How does a small protein hold on to a surface where exposed β-strands mix nonpolar side chains with charged ones, many of them arginines? Covering nonpolar groups is favorable, but stripping water from a charge is costly. That is the problem facing an 81-residue minibinder against an AraC family ligand binding domain-containing protein from Actinomycetes.

Target sequence: MPPLDRPAGPAPDVVRAWRPGIPGVAEVLHAAWHEHAYPAHTHDTWTVLIVDRGLIGYGLDGQEHAARRTGVTVLPPGVVHDGRSVTASGFRKRVVYLEPTVLDDALVGRAVDAPLVPDDTLRRRFVGLDRALTVREDVAAESLLALVTDGLAWHLTGRPTPPREP

Starting binder: MSELSNLSPEEVLKKIKKFIKKLSKDAKEILKEALEEEYNGKGPPGEFVIIKVGDSEIKFNPSDFSKKVIKEMLKIIEENK

Predicted starting complex, target first:
């Protein structure tokens, strides 16, 4: 099965990818991009990513967004998006592609509207998940996946800033 | 189907060196991490790496190479950072 985020046009500098065999995880990808934007495309997975360096500009369902070095970005399955480097030096990202059933279909519209999850705890859970997937700590990876998906679902159901005291 | 599979270790290193010289700092770092993990026996099974420069592309699995070849690739990355 080919990588889900494989470029079709001007290529990234390096892509590293594998399928870890963890239920719910379709693929893991680490990439550095210095080239121009990909053509718009879709995936049949949830795309969950962090940016380690640089800034990624992307269109998602006709709206422009940025993936930043803070928080976590979640892109829903079945929605057209593209991607390009905003920074002249390129960017570096780590991605986990999740099977579509891992998060409720009802959350697709929420992810289209607000793909950036500005949550440092979720980001640390994602980093732990990525490391566990890389070093084949399968029990840890399954536990961290559950924590990551719980955190994504919580934020995608919409949580307003807590009100100031009455 | 890797175009590297029919090459001698020396030919592999020569070809890889040409690509490494053109990679950005972040791209070299990702390649280095993949090679270090394989060298230390911690590389994920079924991994593949794609290196692209312009219209040219190399695709390989780090586990296809001996530790000696991996170590030489790492030296090339250090020499060209």
């Amino acid at each position: 099965m080919p990588p889900l985020d494989r470029p079709a046009g001007p290529a990234p500098d390096v892509v590293r990818a594998w399928r870890p065999g963890i239920p719910g995880v379709a693929e893991v990808l680490h990439a550095a991009w210095h080239e121009h934007a990909y053509p718009a495309h879709t995936h049949d997975t949830w795309t969950v990513l962090i940016v380690d360096r640089g800034l990624i500009g992307y269109g998602l369902d006709g709206q422009e967004h940025a993936a930043r070095r803070t928080g976590v970005t979640v892109l829903p399955p079945g929605v057209v998006h593209d991607g390009r480097s905003v920074t002249a030096s390129g960017f570096r990202k780590r991605v986990v592609y999740l099977e579509p059933t891992v998060l409720d279909d009802a959350l697709v519209g929420r992810a289209v509207d607000a793909p950036l999850v500005p949550d440092d705890t979720l980001r640390r859970r994602f980093v732990g998940l990525d490391r566990a997937l890389t070093v084949r700590e399968d029990v840890a990876a399954e536990s961290l996946l559950a924590l990551v998906t719980d955190g994504l679902a919580w934020h995608l159901t919409g949580r307003p800033t807590p009100p100031r005291e009455p | 189907m890797s175009e590297l599979s029919n090459l001698s270790p020396e030919e592999v290193l020569k070809k890889i060196k040409k690509f490494i010289k053109k990679l950005s700092k972040d791209a070299k770092e990702i390649l280095k991490e993949a090679l270090e993990e394989e060298y230390n026996g911690k590389g994920p099974p079924g991994e593949f790496v794609i290196i692209k420069v312009g219209d040219s592309e190399i695709k390989f699995n780090p586990s296809d190479f001996s530790k000696k070849v991996i170590k030489e690739m790492l030296k090339i990355i250090e020499e060209n950072k």

Every structure and outcome here is computed, not measured. The starting binder lays its second helix across the site and pairs its first strand with the backbone of target Asp13, Val15 and Ala17. Each trial makes substitutions in the best binder so far, called the baseline.

## Trial 1: I30A

Judged against the baseline, I30A is predicted to confer much weaker binding. Binder Ile30, on the second helix, nestles against target Val14, His30, Ala31, Ala32 and Arg92. Alanine reaches only Val14, probably leaving this patch underfilled.

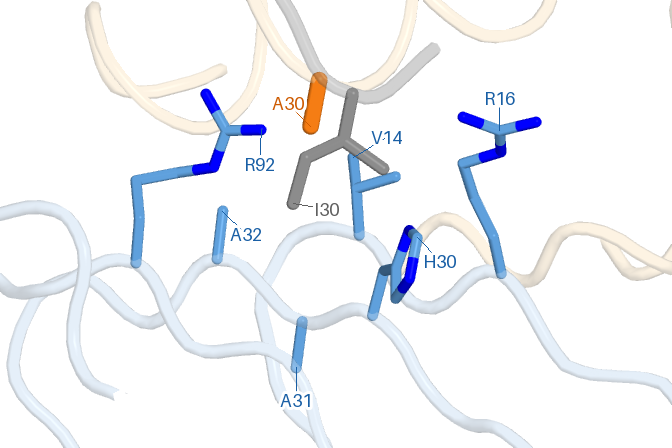
I30A beside target Val14, His30, Ala31, Ala32 and Arg92, with the old side chain gray, the new one orange and target residues blue. These views use one predicted model apiece and draw its polar contacts as dashes; the text goes by what most predictions agree on, which may be fewer bonds.

## Trial 2: I30K

Variant I30K is modelled as a severely compromised binder. It has no reliable placement on the target, so its contacts are unknown. Lysine has the length that alanine lacks, but it would likely bury a positive charge near target Val14 and Arg92.

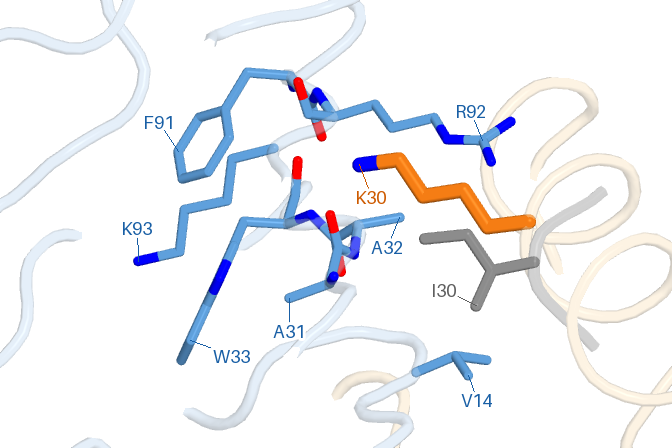
I30K laid onto the baseline pose, near target Val14, Ala32, Trp33 and Arg92.

## Trial 3: E29Q

Carrying E29Q, the modelled complex appears about as stable as the baseline. Binder Glu29, also on the second helix, forms a salt bridge with target Arg92, which neutral glutamine only grazes. The bridge seems dispensable, perhaps because binder Glu33 pairs with the same arginine. Glu29 stays.

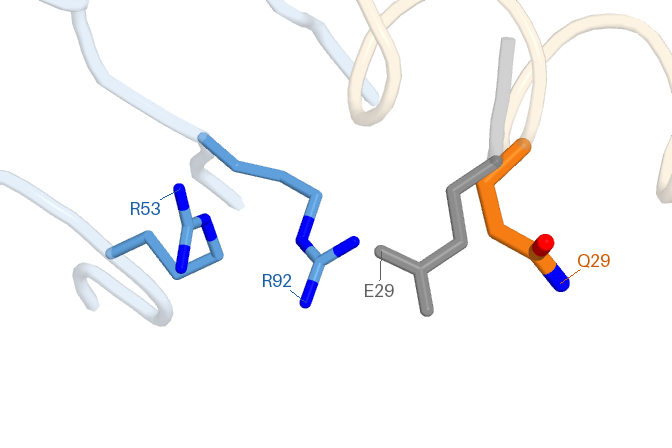
E29Q with target Arg53 and Arg92.

## Trial 4: A34T

Relative to the baseline, A34T confers essentially no change in predicted binding. Binder Ala34 rests against target Arg16 from the second helix, and threonine keeps that contact while adding a hydrogen bond. The new bond may merely replace one to water, and the substitution is not kept.

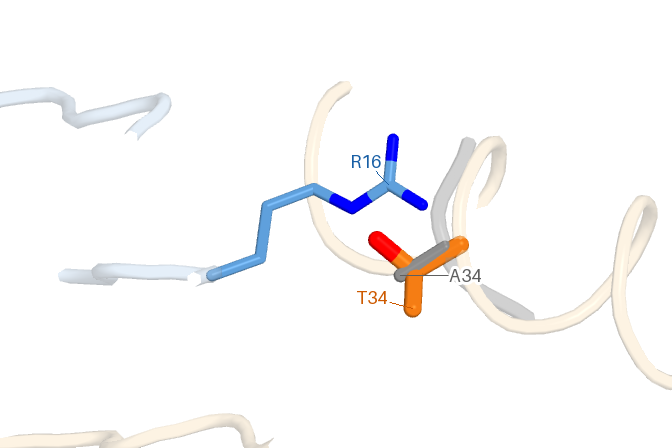
A34T next to target Arg16.

## Trial 5: E29K, A34L and E47I

The variant with E29K, A34L and E47I is predicted to be a far poorer binder. No dependable pose emerges. In the baseline, binder Glu29 pairs with target Arg92, while binder Ala34 and the loop residue Glu47 both meet target Arg16. Reversing one charge, removing another and adding bulk plausibly suits these arginines badly, but the effects cannot be separated.

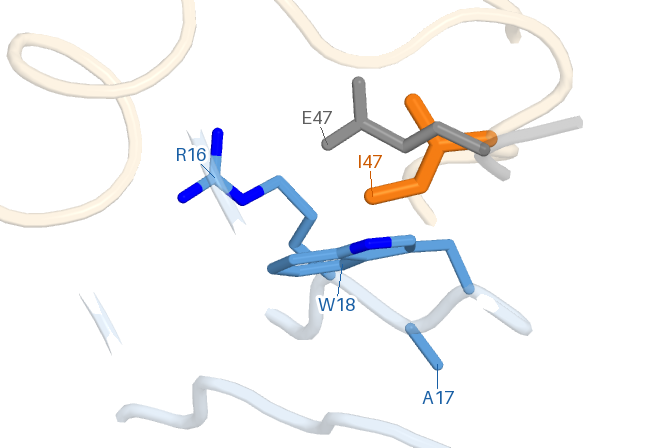
E47I with target Arg16, Ala17 and Trp18.

## Trial 6: L23K

With L23K, the computed complex appears more stable than the baseline. Binder Leu23, in the loop before the second helix, leans on target Val14. Lysine instead lies against target Asp13 and forms a salt bridge with it. Pairing with that acid is apparently worth more than extra cover for Val14, which other binder residues already touch. L23K joins the baseline.

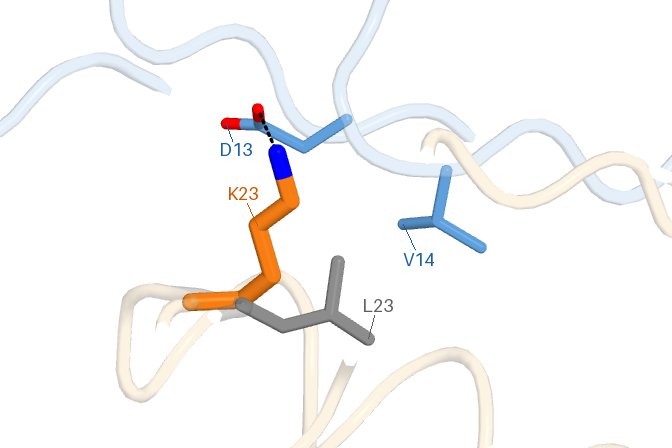
L23K beside target Asp13 and Val14.

## Trial 7: E33Y, K42L and P44L

Against the new baseline, E33Y, K42L and P44L together confer greatly diminished predicted binding. On the binder's second helix, Tyr33 trades the salt bridge to target Arg92 for contact with Arg16. In the following loop, Leu42 loses lysine's faint touch on target Thr134 and Val135, while Leu44 keeps proline's contact with Trp18 and adds Arg136.

Elsewhere, binder Lys23 lets go of target Asp13, and binder Ile30 of target Arg92. These losses may outweigh the new packing.

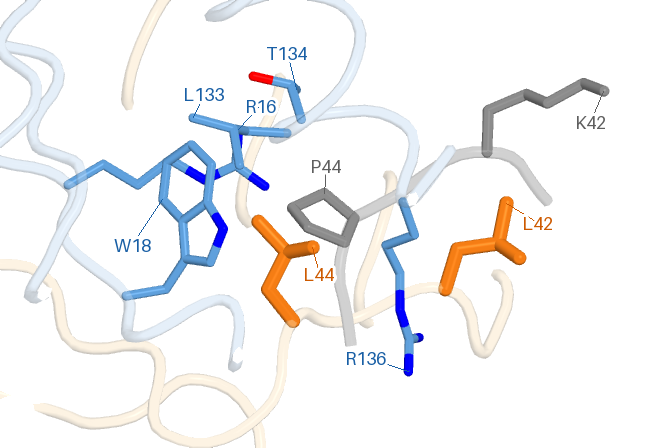
P44L and K42L near target Trp18, Thr134 and Arg136.

## Trial 8: A34L, K42A and K52R

The variant combining A34L, K42A and K52R behaves in the prediction as a much weaker binder. Binder Leu34 still meets target Arg16, and Ala42 makes no lasting contact. On the first strand, Arg52 retains the backbone hydrogen bond to target Asp13, but its packing moves from Asp13 to target Trp33. The binder shifts and its Lys23 loses the salt bridge to Asp13, which may account for part of the drop.

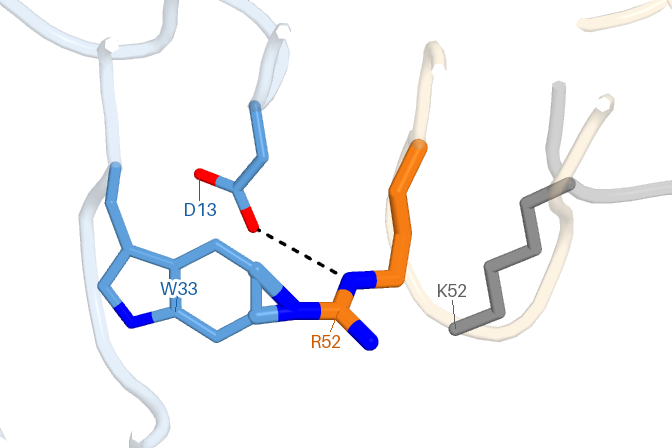
K52R with target Asp13 and Trp33, the old binder laid onto the new pose.

## Trial 9: F48L

Carrying F48L, the complex is predicted to be about as stable as the baseline. Binder Phe48, on the first strand, both touches target Ala17 and hydrogen-bonds to it through the backbone. Leucine keeps only the hydrogen bond, while binder Ile30 gains contact with target Arg16. Strand pairing seems to matter more here than the ring. The baseline keeps Phe48.

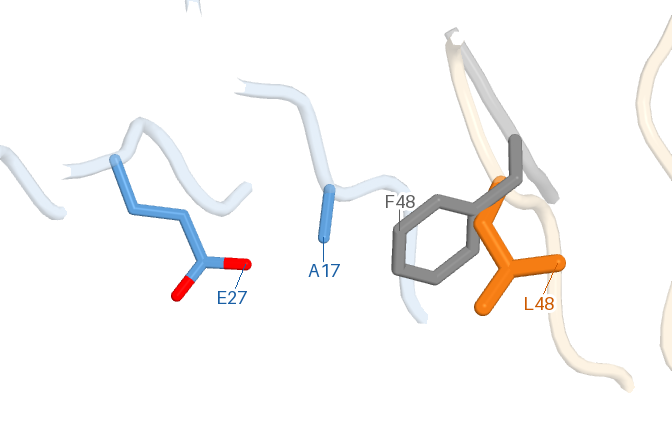
F48L with target Ala17 and Glu27.

## Trial 10: K23R

Compared with the baseline, K23R sharply reduces predicted binding. Where binder Lys23 pairs with target Asp13, arginine hydrogen-bonds to the backbone of target Gly9, and the binder changes position. Positive charge alone is evidently not enough. Arginine's longer reach and flat guanidinium group may favor a different partner.

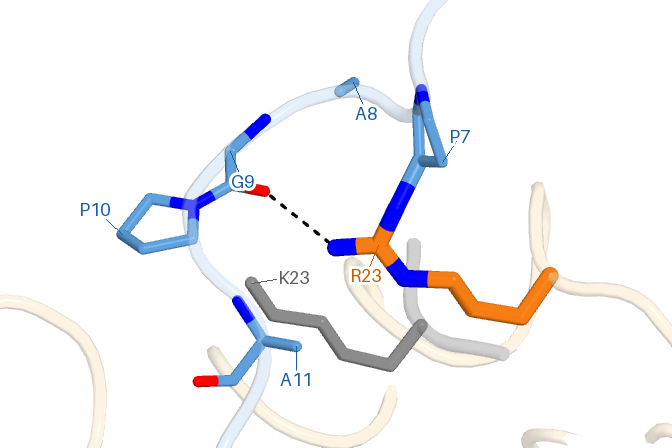
K23R near target Pro7 through Ala11, the old binder laid onto the new pose.

## Trial 11: F19Y, I30V and V49N

The variant bearing F19Y, I30V and V49N is modelled as a heavily compromised binder. On the binder's first helix, Tyr19 gives up phenylalanine's contact with target Val14. The smaller Val30 touches target Val14, His30 and Arg92 but no longer Ala31 or Ala32. On the first strand, Asn49 hydrogen-bonds to target Arg16, which valine only brushes.

The binder settles differently, gaining a salt bridge from its Glu37 to target Arg131 but losing others, including that from its Lys23 to target Asp13. Thinner nonpolar packing is a plausible cause, though no single substitution can be blamed.

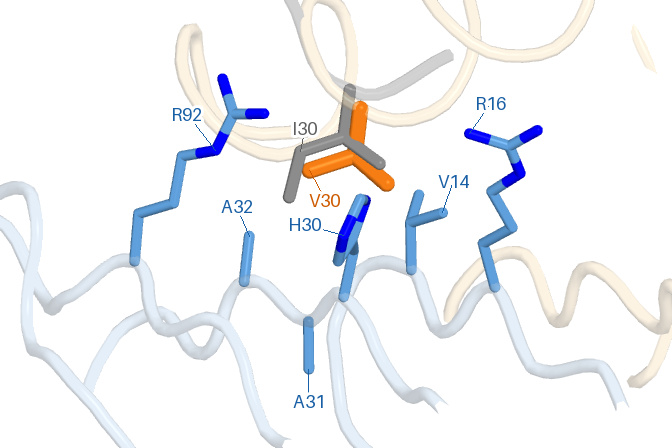
I30V among target Val14, His30, Ala31, Ala32 and Arg92.

## Trial 12: I30E

With I30E, the modelled complex appears far less stable than the baseline. The binder cannot be placed with confidence. An acid might seem a natural partner for target Arg92, but binder Ile30 also covers target Val14, Ala31 and Ala32, where burying a carboxylate is probably too costly.

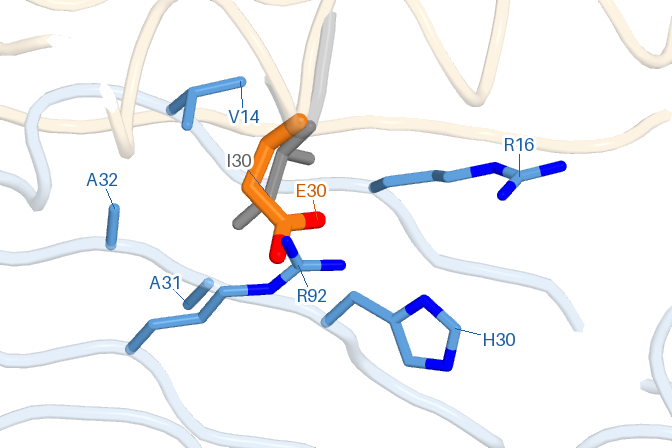
I30E laid onto the baseline pose, near target Val14, Arg16, Ala31, Ala32 and Arg92.

## Trial 13: P45E, I50F and K52Y

Judged against the baseline, P45E, I50F and K52Y confer improved predicted binding. In the binder's loop, Glu45 lies against target Arg136, as proline does. On the first strand, Phe50 and Tyr52 preserve the backbone pairing and extend the side-chain contacts. Phe50 rests on target Pro3 and Val15, while Tyr52 covers target Ala11, Pro12 and Val15 and hydrogen-bonds to Arg6.

Binder Glu57 also gains a salt bridge to Arg6, although binder Glu29 loses one to target Arg53 and binder Phe48 no longer packs against target Ala17. The rings plausibly help by engaging the target's proline-rich N-terminal stretch, but neither is tested alone. All three substitutions enter the baseline.

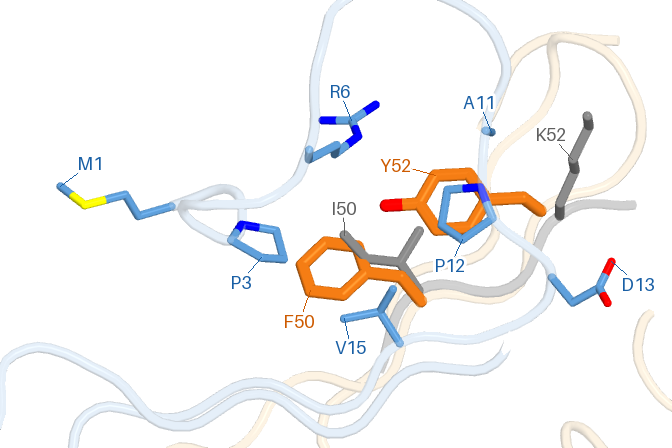
K52Y and I50F with target Pro3, Arg6, Ala11, Pro12 and Val15.

## Trial 14: S24V, F48Y and E57P

The variant with S24V, F48Y and E57P is expected to bind far more weakly than the updated baseline. It yields no trustworthy pose, so contacts cannot explain the result. In the baseline, the binder's loop residue Ser24 hardly meets the target, Phe48 pairs with target Ala17, and Glu57 bridges to target Arg6. Proline would remove that bridge and, lacking a backbone NH, might disrupt the binder's second strand.

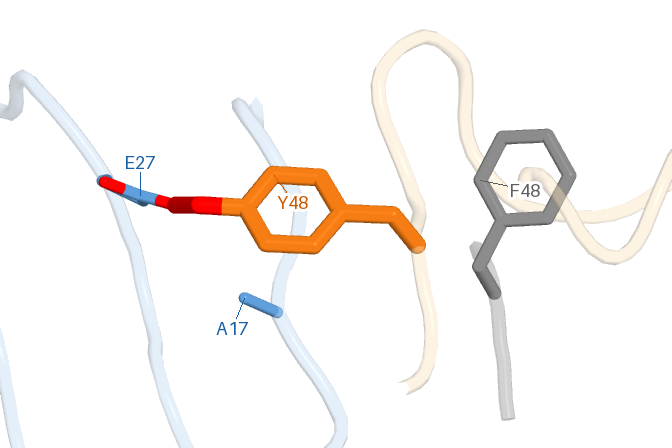
F48Y with target Ala17 and Glu27.

## Trial 15: E29W, P44F and E47Q

Carrying E29W, P44F and E47Q, the computed complex appears much less stable than the baseline. Binder Trp29 lies against target Arg92 without a salt bridge, and Gln47 reduces the bridge with target Arg16 to a hydrogen bond. Binder Phe44 stays on target Trp18 while exchanging Thr134 for Pro20 and Arg136. Binder Glu33 also loses its bridge to Arg92, though Asp26 gains one.

Since E29Q alone is tolerated in an earlier baseline, the added bulk or the loss of a second acid seems the likelier cause.

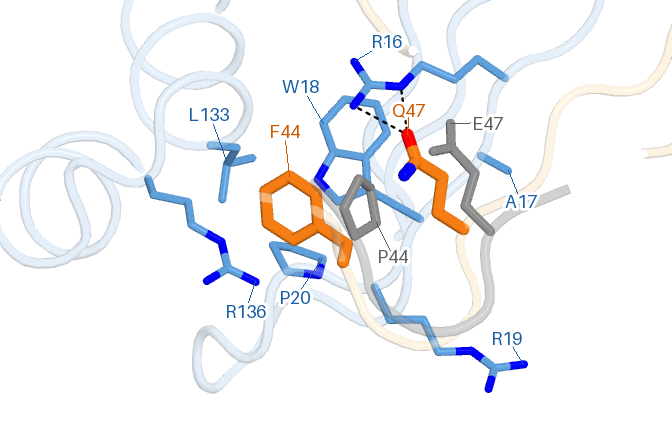
P44F and E47Q near target Arg16, Trp18, Pro20 and Arg136, the old binder laid onto the new pose.

## The final design

The best design carries L23K, P45E, I50F and K52Y. Its interface is modelled with confidence, and it is predicted to bind far better than the start.

Final binder: MSELSNLSPEEVLKKIKKFIKKKSKDAKEILKEALEEEYNGKGPEGEFVFIYVGDSEIKFNPSDFSKKVIKEMLKIIEENK

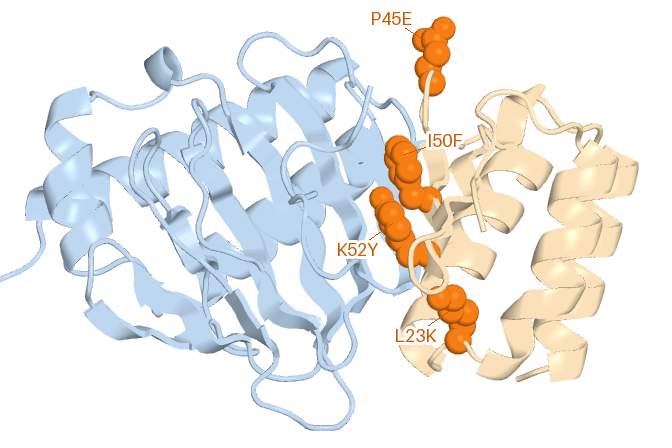
The final complex, with the target pale blue, the binder pale orange and side chains that differ from the start as orange spheres.

The predictions favor a nonpolar anchor at binder position 30, over target Val14, Ala31 and Ala32, where isoleucine does far better than alanine or either charge. They also favor a strand paired with the target's backbone through binder positions 48, 50 and 52. Phenylalanine or leucine serves at 48, and the best combination has aromatic rings at 50 and 52 along with Glu45. Lysine is preferred over leucine and arginine at binder position 23, beside target Asp13, although the final model shows contact there without the salt bridge.

Around this core, binder acids meet target arginines: Asp26 with Arg53, Glu29 and Glu33 with Arg92, Glu37 and Glu47 with Arg16, and Glu57 with Arg6. Glu29 tolerates glutamine, but every combination that removes one of these acids fares much worse. The predictions argue against trading these acids for bulky or nonpolar groups in such combinations, and against shrinking or charging the anchor.